Scientist: The target is glutamate 5-kinase: MGYIQDKINAKVPKAFDGKLSDAVRRFTGSREIAGEYDPVTGSSTTTVAYSGRGVFSGYSVQEVDDQHIRRTDVKLSGVLQNELILDADQAPATPKVDDTIDGMLVVNVGQDPAKATWTIQLRRP

The starting antibody Fv, numbered sequentially along each chain, is: VH: QVQLVQSGAEVKKPGASVKVSCKAFGYTFTKYDIHWVRQAPGQGLEWVGWIYPNTGRTNYAQKFQGRVTMTRDTSISTAYMELSRLRSDDTAVYYCARFPHGKNALDIWGQGTMVTVSS VL: DIQMTQSPSSVSASVGDRVTIACRASESVRTYLNWYQQRPGKAPQLLIYAASKLQSGVPSRFSGSGSGTDFTLTINSLQPEDFATYYCQQTLVDPSTFGGGTKLEIK

Modelled complex:
């Protein structure tokens, strides 16, 4: 079932921005967290940063519904959970909705059934 | 002190294989990629690939695919790079280097291992 | 693959000079661009990561700038120990690739 659909879905719609995606890419992500006021920065937020690697691709025609998944959204897949690492201490990171990854907004975070990988839906500003 | 210490120089004939070791000190070996980079005499730097010691996962430059194997032994904090079917143009210094994801850069390098391939 | 082009291939300069080295990527690497120094007979050493961030222990006379495709390493007030070969590297996409190097020689 999925093999046949994957072959059809390889013909990505032209609304996709044309980024080819079999290559492994590195990325950085960040989250703003409310915290104690820091008089040096004048801010009461801190930034949590993390880094990983994965494959950036478009969504297939079958996946796009123009409500939850837009044809211009980017799928970040193949992110091994033990390879998504907090910059500060190299501990495992958990991506969340509303994070920023390489300038794009995280709008959804999924897992495979074995909980070995993250699949992250990204939206351009 | 954080450092990577590599095995000694090797002289090989064409068609042979070489296995270079890279032992890590002073940090948690399994938390950082190890990249391998080579430099032919008088030439620039060429990326060979990486291994993630936690999982053993690897990725190789296409030109080495099928000839290079990267492995590790986590019990002794050591990474290995094996290159088979050696040719004279494989003569180079082979470096291992640590790659922290937070920097996306090679922040600690081994001293290098000279591999000479000659008839 | 992303090609990295460094210029100039060599430069001759005096102690105290300001030197600028350029690196161009064949496609955007965002800020995933590093600079290394290699002294003769030695392993490379990290100078700059993420285009502009100074590695711990590196003197502040080194600075990096740029994003996308065009990057610059600047050395303000050259010191005798700065005569070496400099390499840029992109780490956005595997295979990671290096520039061809810039040899900085004493005039």
């Amino acid at each position: 079932m999925g093999y046949i659909q994957d072959k059809i879905n390889a013909k990505v719609p032209k609304a996709f921005d044309g980024k080819l995606s079999d290559a492994v890419r590195r990325f950085t992500g960040s989250r703003e967290i409310a915290g104690e006021y820091d008089p040096v920065t004048g801010s009461s937020t801190t930034t949590v940063a993390y880094s990983g690697r994965g494959v950036f691709s478009g969504y297939s025609v079958q996946e796009v519904d123009d409500q939850h998944i837009r044809r211009t959204d980017v799928k970040l897949s193949g992110v091994l959970q033990n390879e998504l690492i907090l910059d500060a201490d190299q501990a495992p990171a958990t991506p969340k909705v509303d994070d920023t990854i390489d300038g794009m907004l995280v709008v959804n975070v999924g897992q495979d059934p074995a909980k070995a990988t993250w699949t992250i839906q990204l939206r351009r500003p | 002190q954080v450092q990577l210490v590599q095995s000694g120089a090797e002289v090989k004939k064409p068609g042979a294989s070489v296995k270079v070791s890279c032992k890590a000190f002073g940090y948690t070996f399994t938390k950082y990629d190890i990249h391998w980079v080579r430099q032919a005499p008088g030439q620039g730097l060429e990326w060979v690939g990486w291994i993630y010691p936690n999982t053993g996962r690897t990725n190789y430059a296409q030109k080495f695919q099928g000839r290079v194997t990267m492995t590790r032994d986590t019990s002794i904090s050591t990474a290995y790079m094996e290159l088979s079917r050696l040719r004279s143009d494989d003569t180079a210094v082979y470096y291992c280097a640590r790659f922290p994801h937070g920097k996306n850069a090679l922040d600690i390098w081994g001293q290098g291992t000279m591999v000479t391939v000659s008839s | 693959d992303i090609q990295m082009t460094q210029s100039p291939s060599s430069v001759s300069a005096s102690v105290g000079d300001r030197v600028t080295i350029a690196c161009r990527a064949s496609e955007s690497v965002r800020t995933y661009l590093n600079w290394y120094q290699q002294r003769p007979g030695k392993a490379p050493q990290l100078l700059i990561y993420a285009a502009s961030k100074l590695q711990s222990g590196v003197p502040s006379r080194f600075s990096g700038s740029g994003s996308g495709t065009d990057f610059t390493l600047t050395i303000n007030s050259l010191q005798p120990e700065d005569f070496a070969t400099y390499y840029c590297q992109q780490t956005l996409v595997d295979p990671s690739t290096f520039g061809g190097g810039t040899k900085l020689e004493i005039k």

Colleague: All structures and changes in binding here are computed predictions, with no measurement to confirm them.

Scientist: The first trial is light D94E in CDR-L3, where the aspartate makes a backbone-to-backbone hydrogen bond with target V24. What happens?

Colleague: It ranks far worse, and no reliable pose emerges. The charge is unchanged, so the extra length is the likely problem.

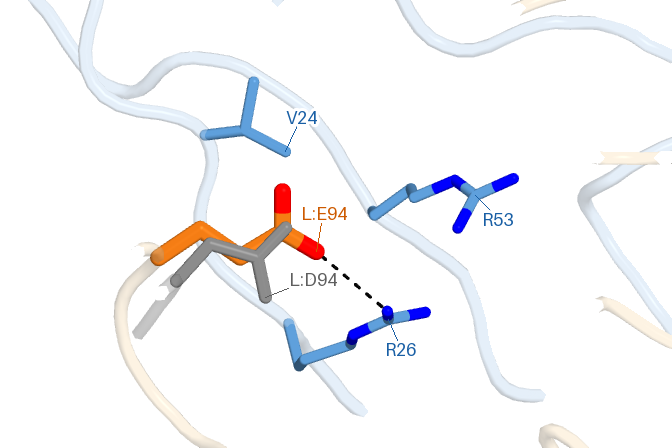
Light D94E near target V24, R26 and R53, with the old side chain gray, the new one orange and target residues blue. These views use one predicted model apiece and draw its polar contacts as dashes; the description keeps to bonds found in a majority of the models.

Scientist: And light L92Q? The leucine rests against target R25 and pairs backbones with R26.

Colleague: The predicted effect is positive, making this the parent sequence. Glutamine keeps both contacts and adds a hydrogen bond to target R26's backbone, which probably explains the gain: leucine's side chain cannot make one.

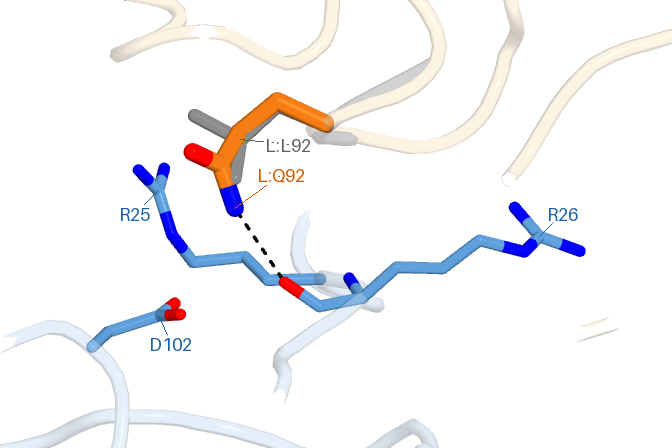
Light L92Q near target R25, R26 and D102, with the old binder overlaid on the new pose.

Scientist: What about light V93Y + D94Q? The valine touches target R25, while the aspartate now contacts target V24 and forms a salt bridge with R26.

Colleague: The pair is far inferior by the score and cannot be placed reliably. Both side chains grow, so crowding is plausible, but neither can be blamed alone.

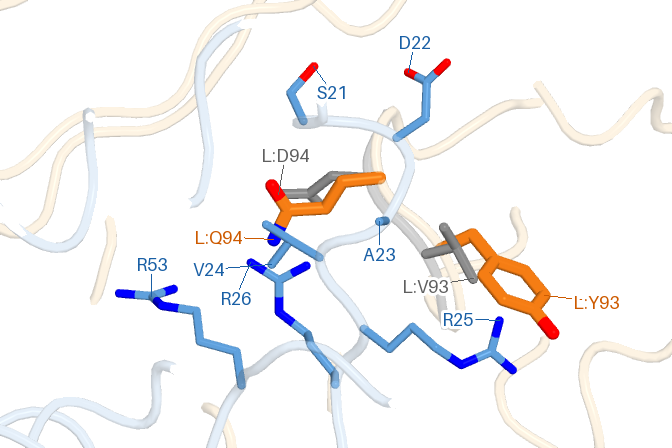
Light V93Y + D94Q overlaid on the earlier pose, near target D22, V24, R25 and R26.

Scientist: Heavy D33, in CDR-H1, forms salt bridges with target R26 and R53. How does heavy D33E fare?

Colleague: It is predicted to bind more tightly and is carried forward. Glutamate bridges only to target R26, while light D94 leaves target V24 and R26 for R53, and light Q92 gains a hydrogen bond to target R25. Giving each arginine its own acidic partner may be the advantage.

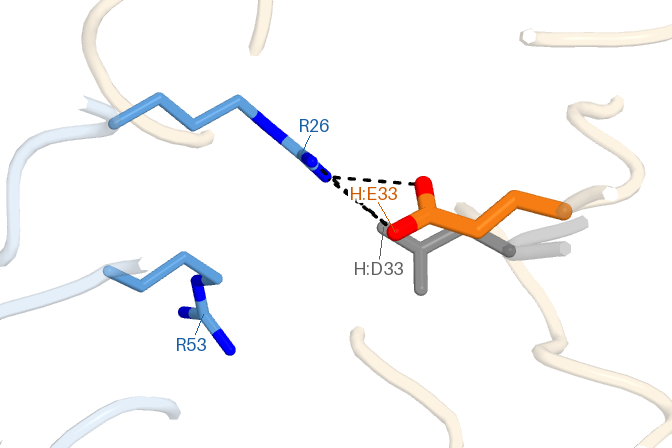
Heavy D33E beside target R26 and R53.

Scientist: With light D94 now bridging to target R53, what does light D94S do?

Colleague: It is predicted to be neutral, so the parent sequence stays. Serine only grazes target Y3 and V24, suggesting that small size matters more here than the salt bridge.

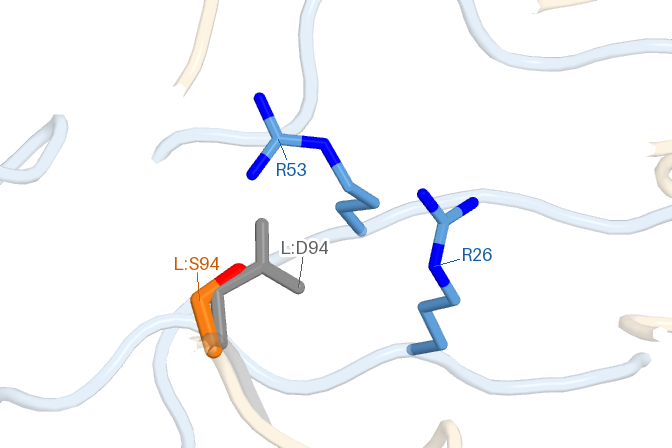
Light D94S beside target R26 and R53.

Scientist: In CDR-H3, the backbone of heavy H101 hydrogen-bonds to target S51. What about heavy H101L?

Colleague: That ranks worse. Leucine keeps the bond and lies against target S51 and I85, but light R30 loses its bond to target D102's backbone, and light Y32 loses contacts with target T28. Those losses may outweigh the added packing.

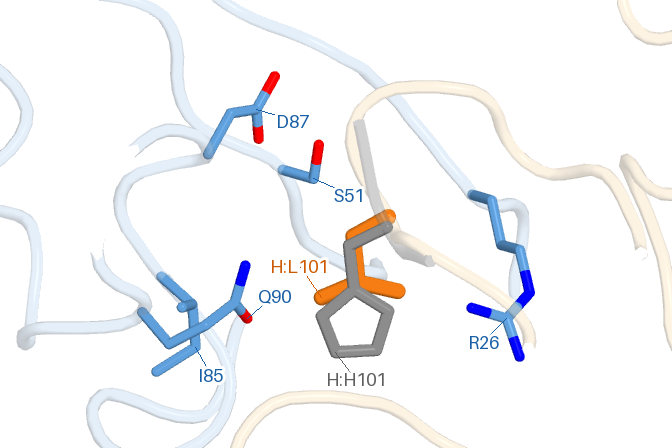
Heavy H101L near target R26, S51 and I85.

Scientist: Next is light Y32V + P95W. The CDR-L1 tyrosine lies against target R26, F27 and T28 and hydrogen-bonds to T28 and D102. The proline has no consistent contact.

Colleague: The predicted effect is strongly negative, with no dependable pose. Losing the tyrosine, reshaping CDR-L3 with a bulky tryptophan, or both could be responsible.

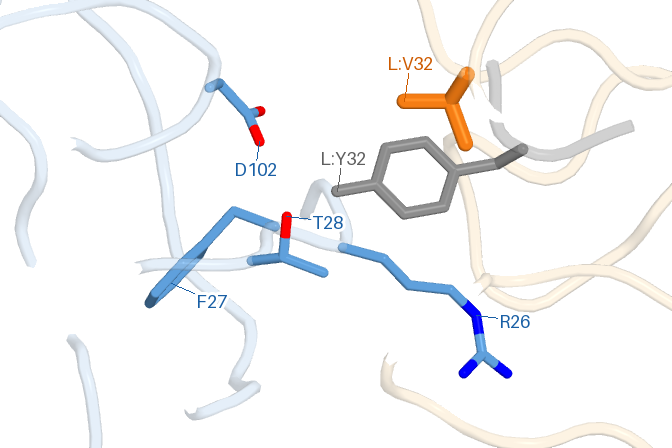
Light Y32V, one of the pair, near target R26, F27, T28 and D102.

Scientist: And light D94Y, replacing the partner of target R53 with an aromatic ring?

Colleague: It is predicted to be highly deleterious, and the pose is uncertain. Since serine is tolerated, bulk seems a likelier cause than lost charge.

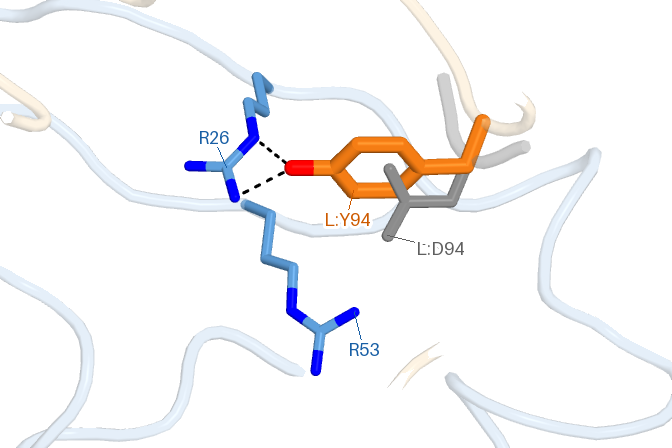
Light D94Y beside target R26 and R53.

Scientist: Light Y32T replaces the ring lying along target R26 to T28. How does it rank?

Colleague: About the same, and the parent sequence keeps tyrosine. Threonine makes no lasting contact, and light Q92 loses its hydrogen bond to target R25. The contacts do not explain this tolerance.

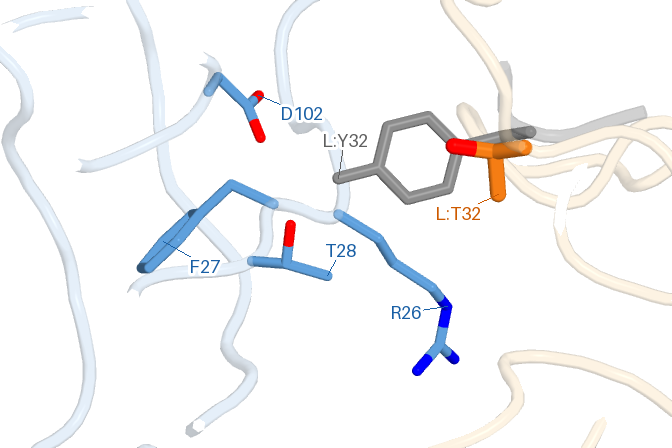
Light Y32T near target R26, F27, T28 and D102.

Scientist: What of heavy E33D + light Y32R, changing that same tyrosine and the glutamate paired with target R26?

Colleague: Together they rank far worse. The arginine touches target R26 and F27, hydrogen-bonds to T28 and forms a salt bridge with D102. Heavy D33 again spans target R26 and R53, light D94 trades target R53 for V24, and light Q92 loses its bond to target R25. Undoing the earlier gain probably contributes, as might added positive charge beside target R26.

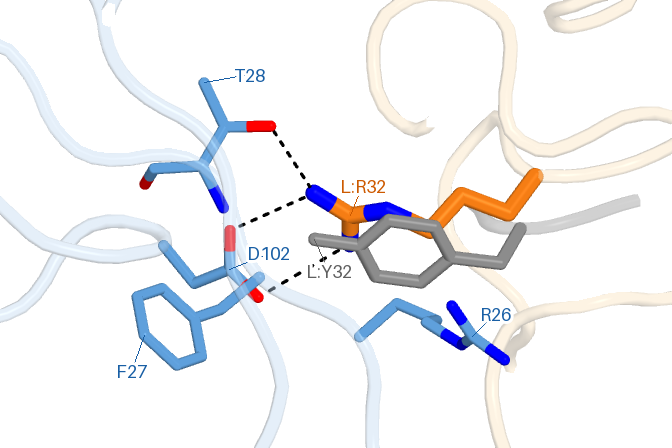
Light Y32R near target R26, F27, T28 and D102.

Scientist: And light Y32V alone, at the tyrosine bonded to target T28 and D102?

Colleague: It is predicted to bind more weakly. Valine holds no stable contact, light Q92 loses its bond to target R25, and light R30 comes near that arginine. Repulsion there may help explain why valine trails the similarly shaped threonine.

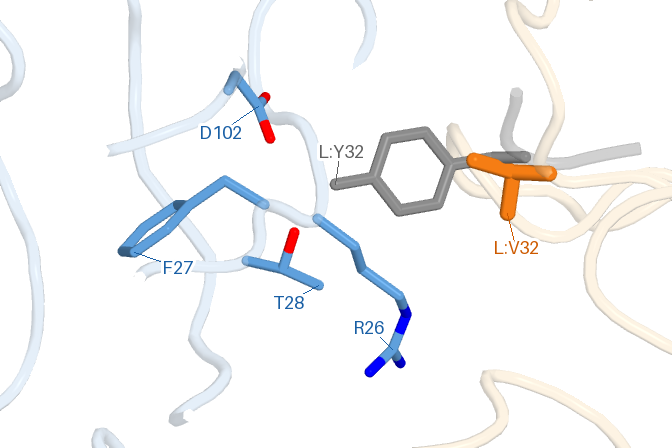
Light Y32V near target R26, F27, T28 and D102.

Scientist: Heavy H101N + light Y32N changes the residues bonded to target S51 and T28, respectively. What follows?

Colleague: The variant is inferior by the score. Heavy N101 keeps its backbone bond, rests on target S51 and hydrogen-bonds to R26. Light N32 only brushes target R26, and light Q92 loses its bond to target R25. The light-chain losses may dominate, though neither substitution is isolated.

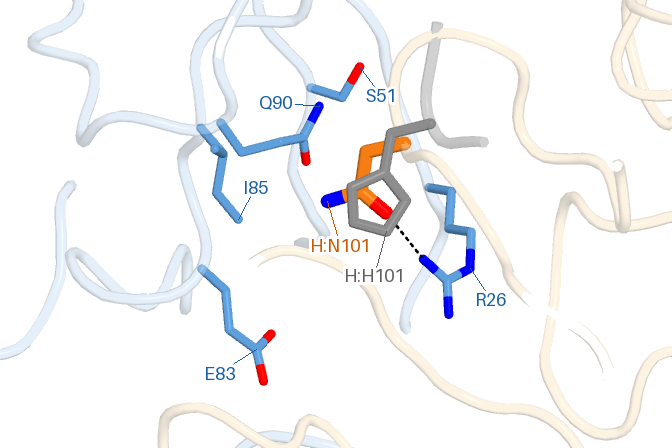
Heavy H101N near target R26, S51 and E83.

Scientist: Consider heavy R57W + light R30H. Heavy R57, in CDR-H2, touches target L80, bridges to E83 and sits near R53. Light R30 meets target D102 through packing, a salt bridge and a bond to its backbone.

Colleague: This is superior by the score and becomes the parent sequence. The pose shifts: tryptophan lies on target N82 and E83, and histidine keeps all but the salt bridge at target D102. Heavy H101 gains packing on target S51 and light S28 a backbone bond to target R25, while light Y32 loses packing on target T28. Shedding positive charge near an arginine-rich surface may help, but the credit belongs to the pair.

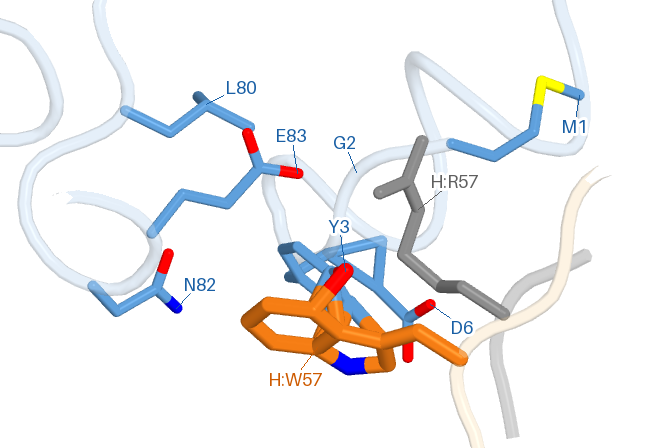
Heavy R57W near target L80, N82 and E83.

Scientist: Light Y32 now rests on target F27 and D102, still bonding to T28 and D102. What does light Y32G do?

Colleague: It is predicted to bind far more weakly, with no trustworthy pose. Glycine removes the side chain and may also loosen the loop.

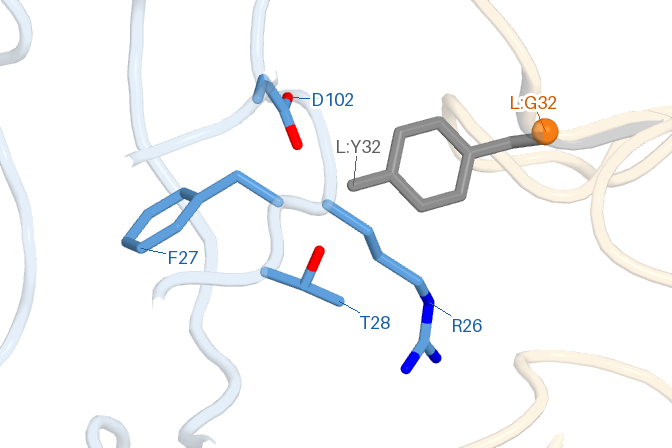
Light Y32G overlaid on the earlier pose, near target F27, T28 and D102.

Scientist: And light Y32H, offering those same partners a different ring?

Colleague: The predicted effect is negative. Histidine retains the target F27 and D102 contacts, but bonds to the backbone of R26 instead of T28. Its shorter reach may be the drawback, despite new heavy-chain packing on target I85 and R26.

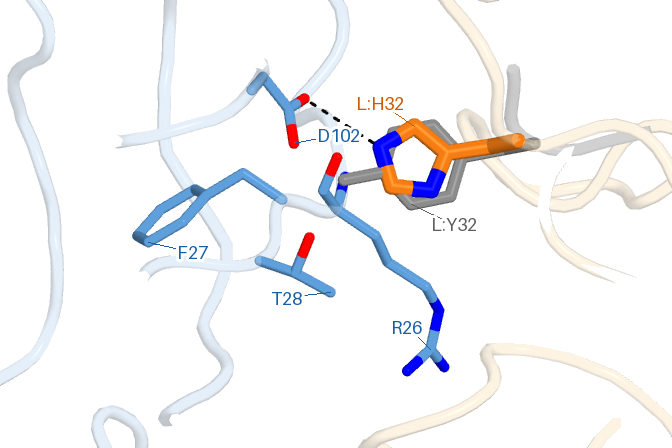
Light Y32H near target R26, F27, T28 and D102.

Scientist: How about heavy F99Y + light Q92Y? The phenylalanine lies against target R26, and the glutamine hydrogen-bonds to target R25 and pairs backbones with R26.

Colleague: It ranks far worse and yields no convincing pose. Larger side chains may crowd these arginines, though either substitution could be responsible.

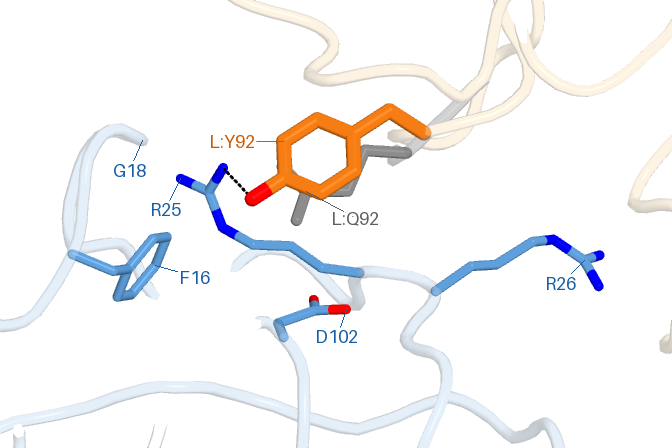
Light Q92Y near target R25, R26 and D102.

Scientist: Light V93 sits against target D22 and R25. What is the effect of light V93S?

Colleague: It is predicted to be strongly deleterious. Serine scarcely reaches target V24 and R25. Despite extra heavy-chain packing, light E27 and S28 lose their links to target R25, and light H30 its bond to target D102. Valine's packing probably steadies this whole patch.

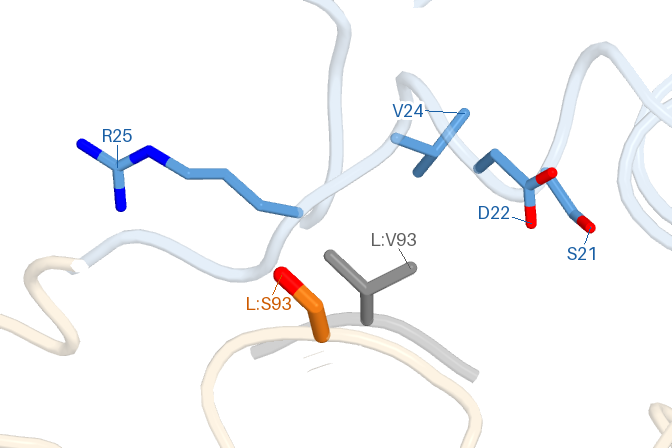
Light V93S near target D22, V24 and R25.

Scientist: Which design is best overall?

Colleague: The one with heavy D33E + heavy R57W + light R30H + light L92Q, which ranks far better than the start and has a confidently predicted interface: VH: QVQLVQSGAEVKKPGASVKVSCKAFGYTFTKYEIHWVRQAPGQGLEWVGWIYPNTGWTNYAQKFQGRVTMTRDTSISTAYMELSRLRSDDTAVYYCARFPHGKNALDIWGQGTMVTVSS VL: DIQMTQSPSSVSASVGDRVTIACRASESVHTYLNWYQQRPGKAPQLLIYAASKLQSGVPSRFSGSGSGTDFTLTINSLQPEDFATYYCQQTQVDPSTFGGGTKLEIK

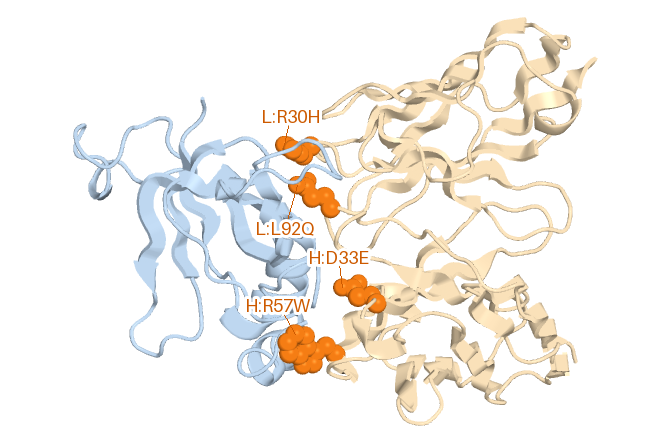
The final complex, with the target pale blue, the binder pale orange and side chains that differ from the start as orange spheres.

Scientist: So what does this target want from a binder?

Colleague: The predictions favor an interface built around target R25 and R26. Heavy E33 supplies a long acidic side chain, light Q92 hydrogen bonds, and light V93 and heavy F99 nonpolar packing. Light Y32 suits target F27, T28 and D102, although threonine matches it in an earlier parent sequence. Heavy W57 and light H30 together are preferred to two arginines, and histidine to leucine at heavy 101. The predictions argue against glutamate or bulky residues at light 94, serine at light 93, and glycine, valine or histidine at light 32.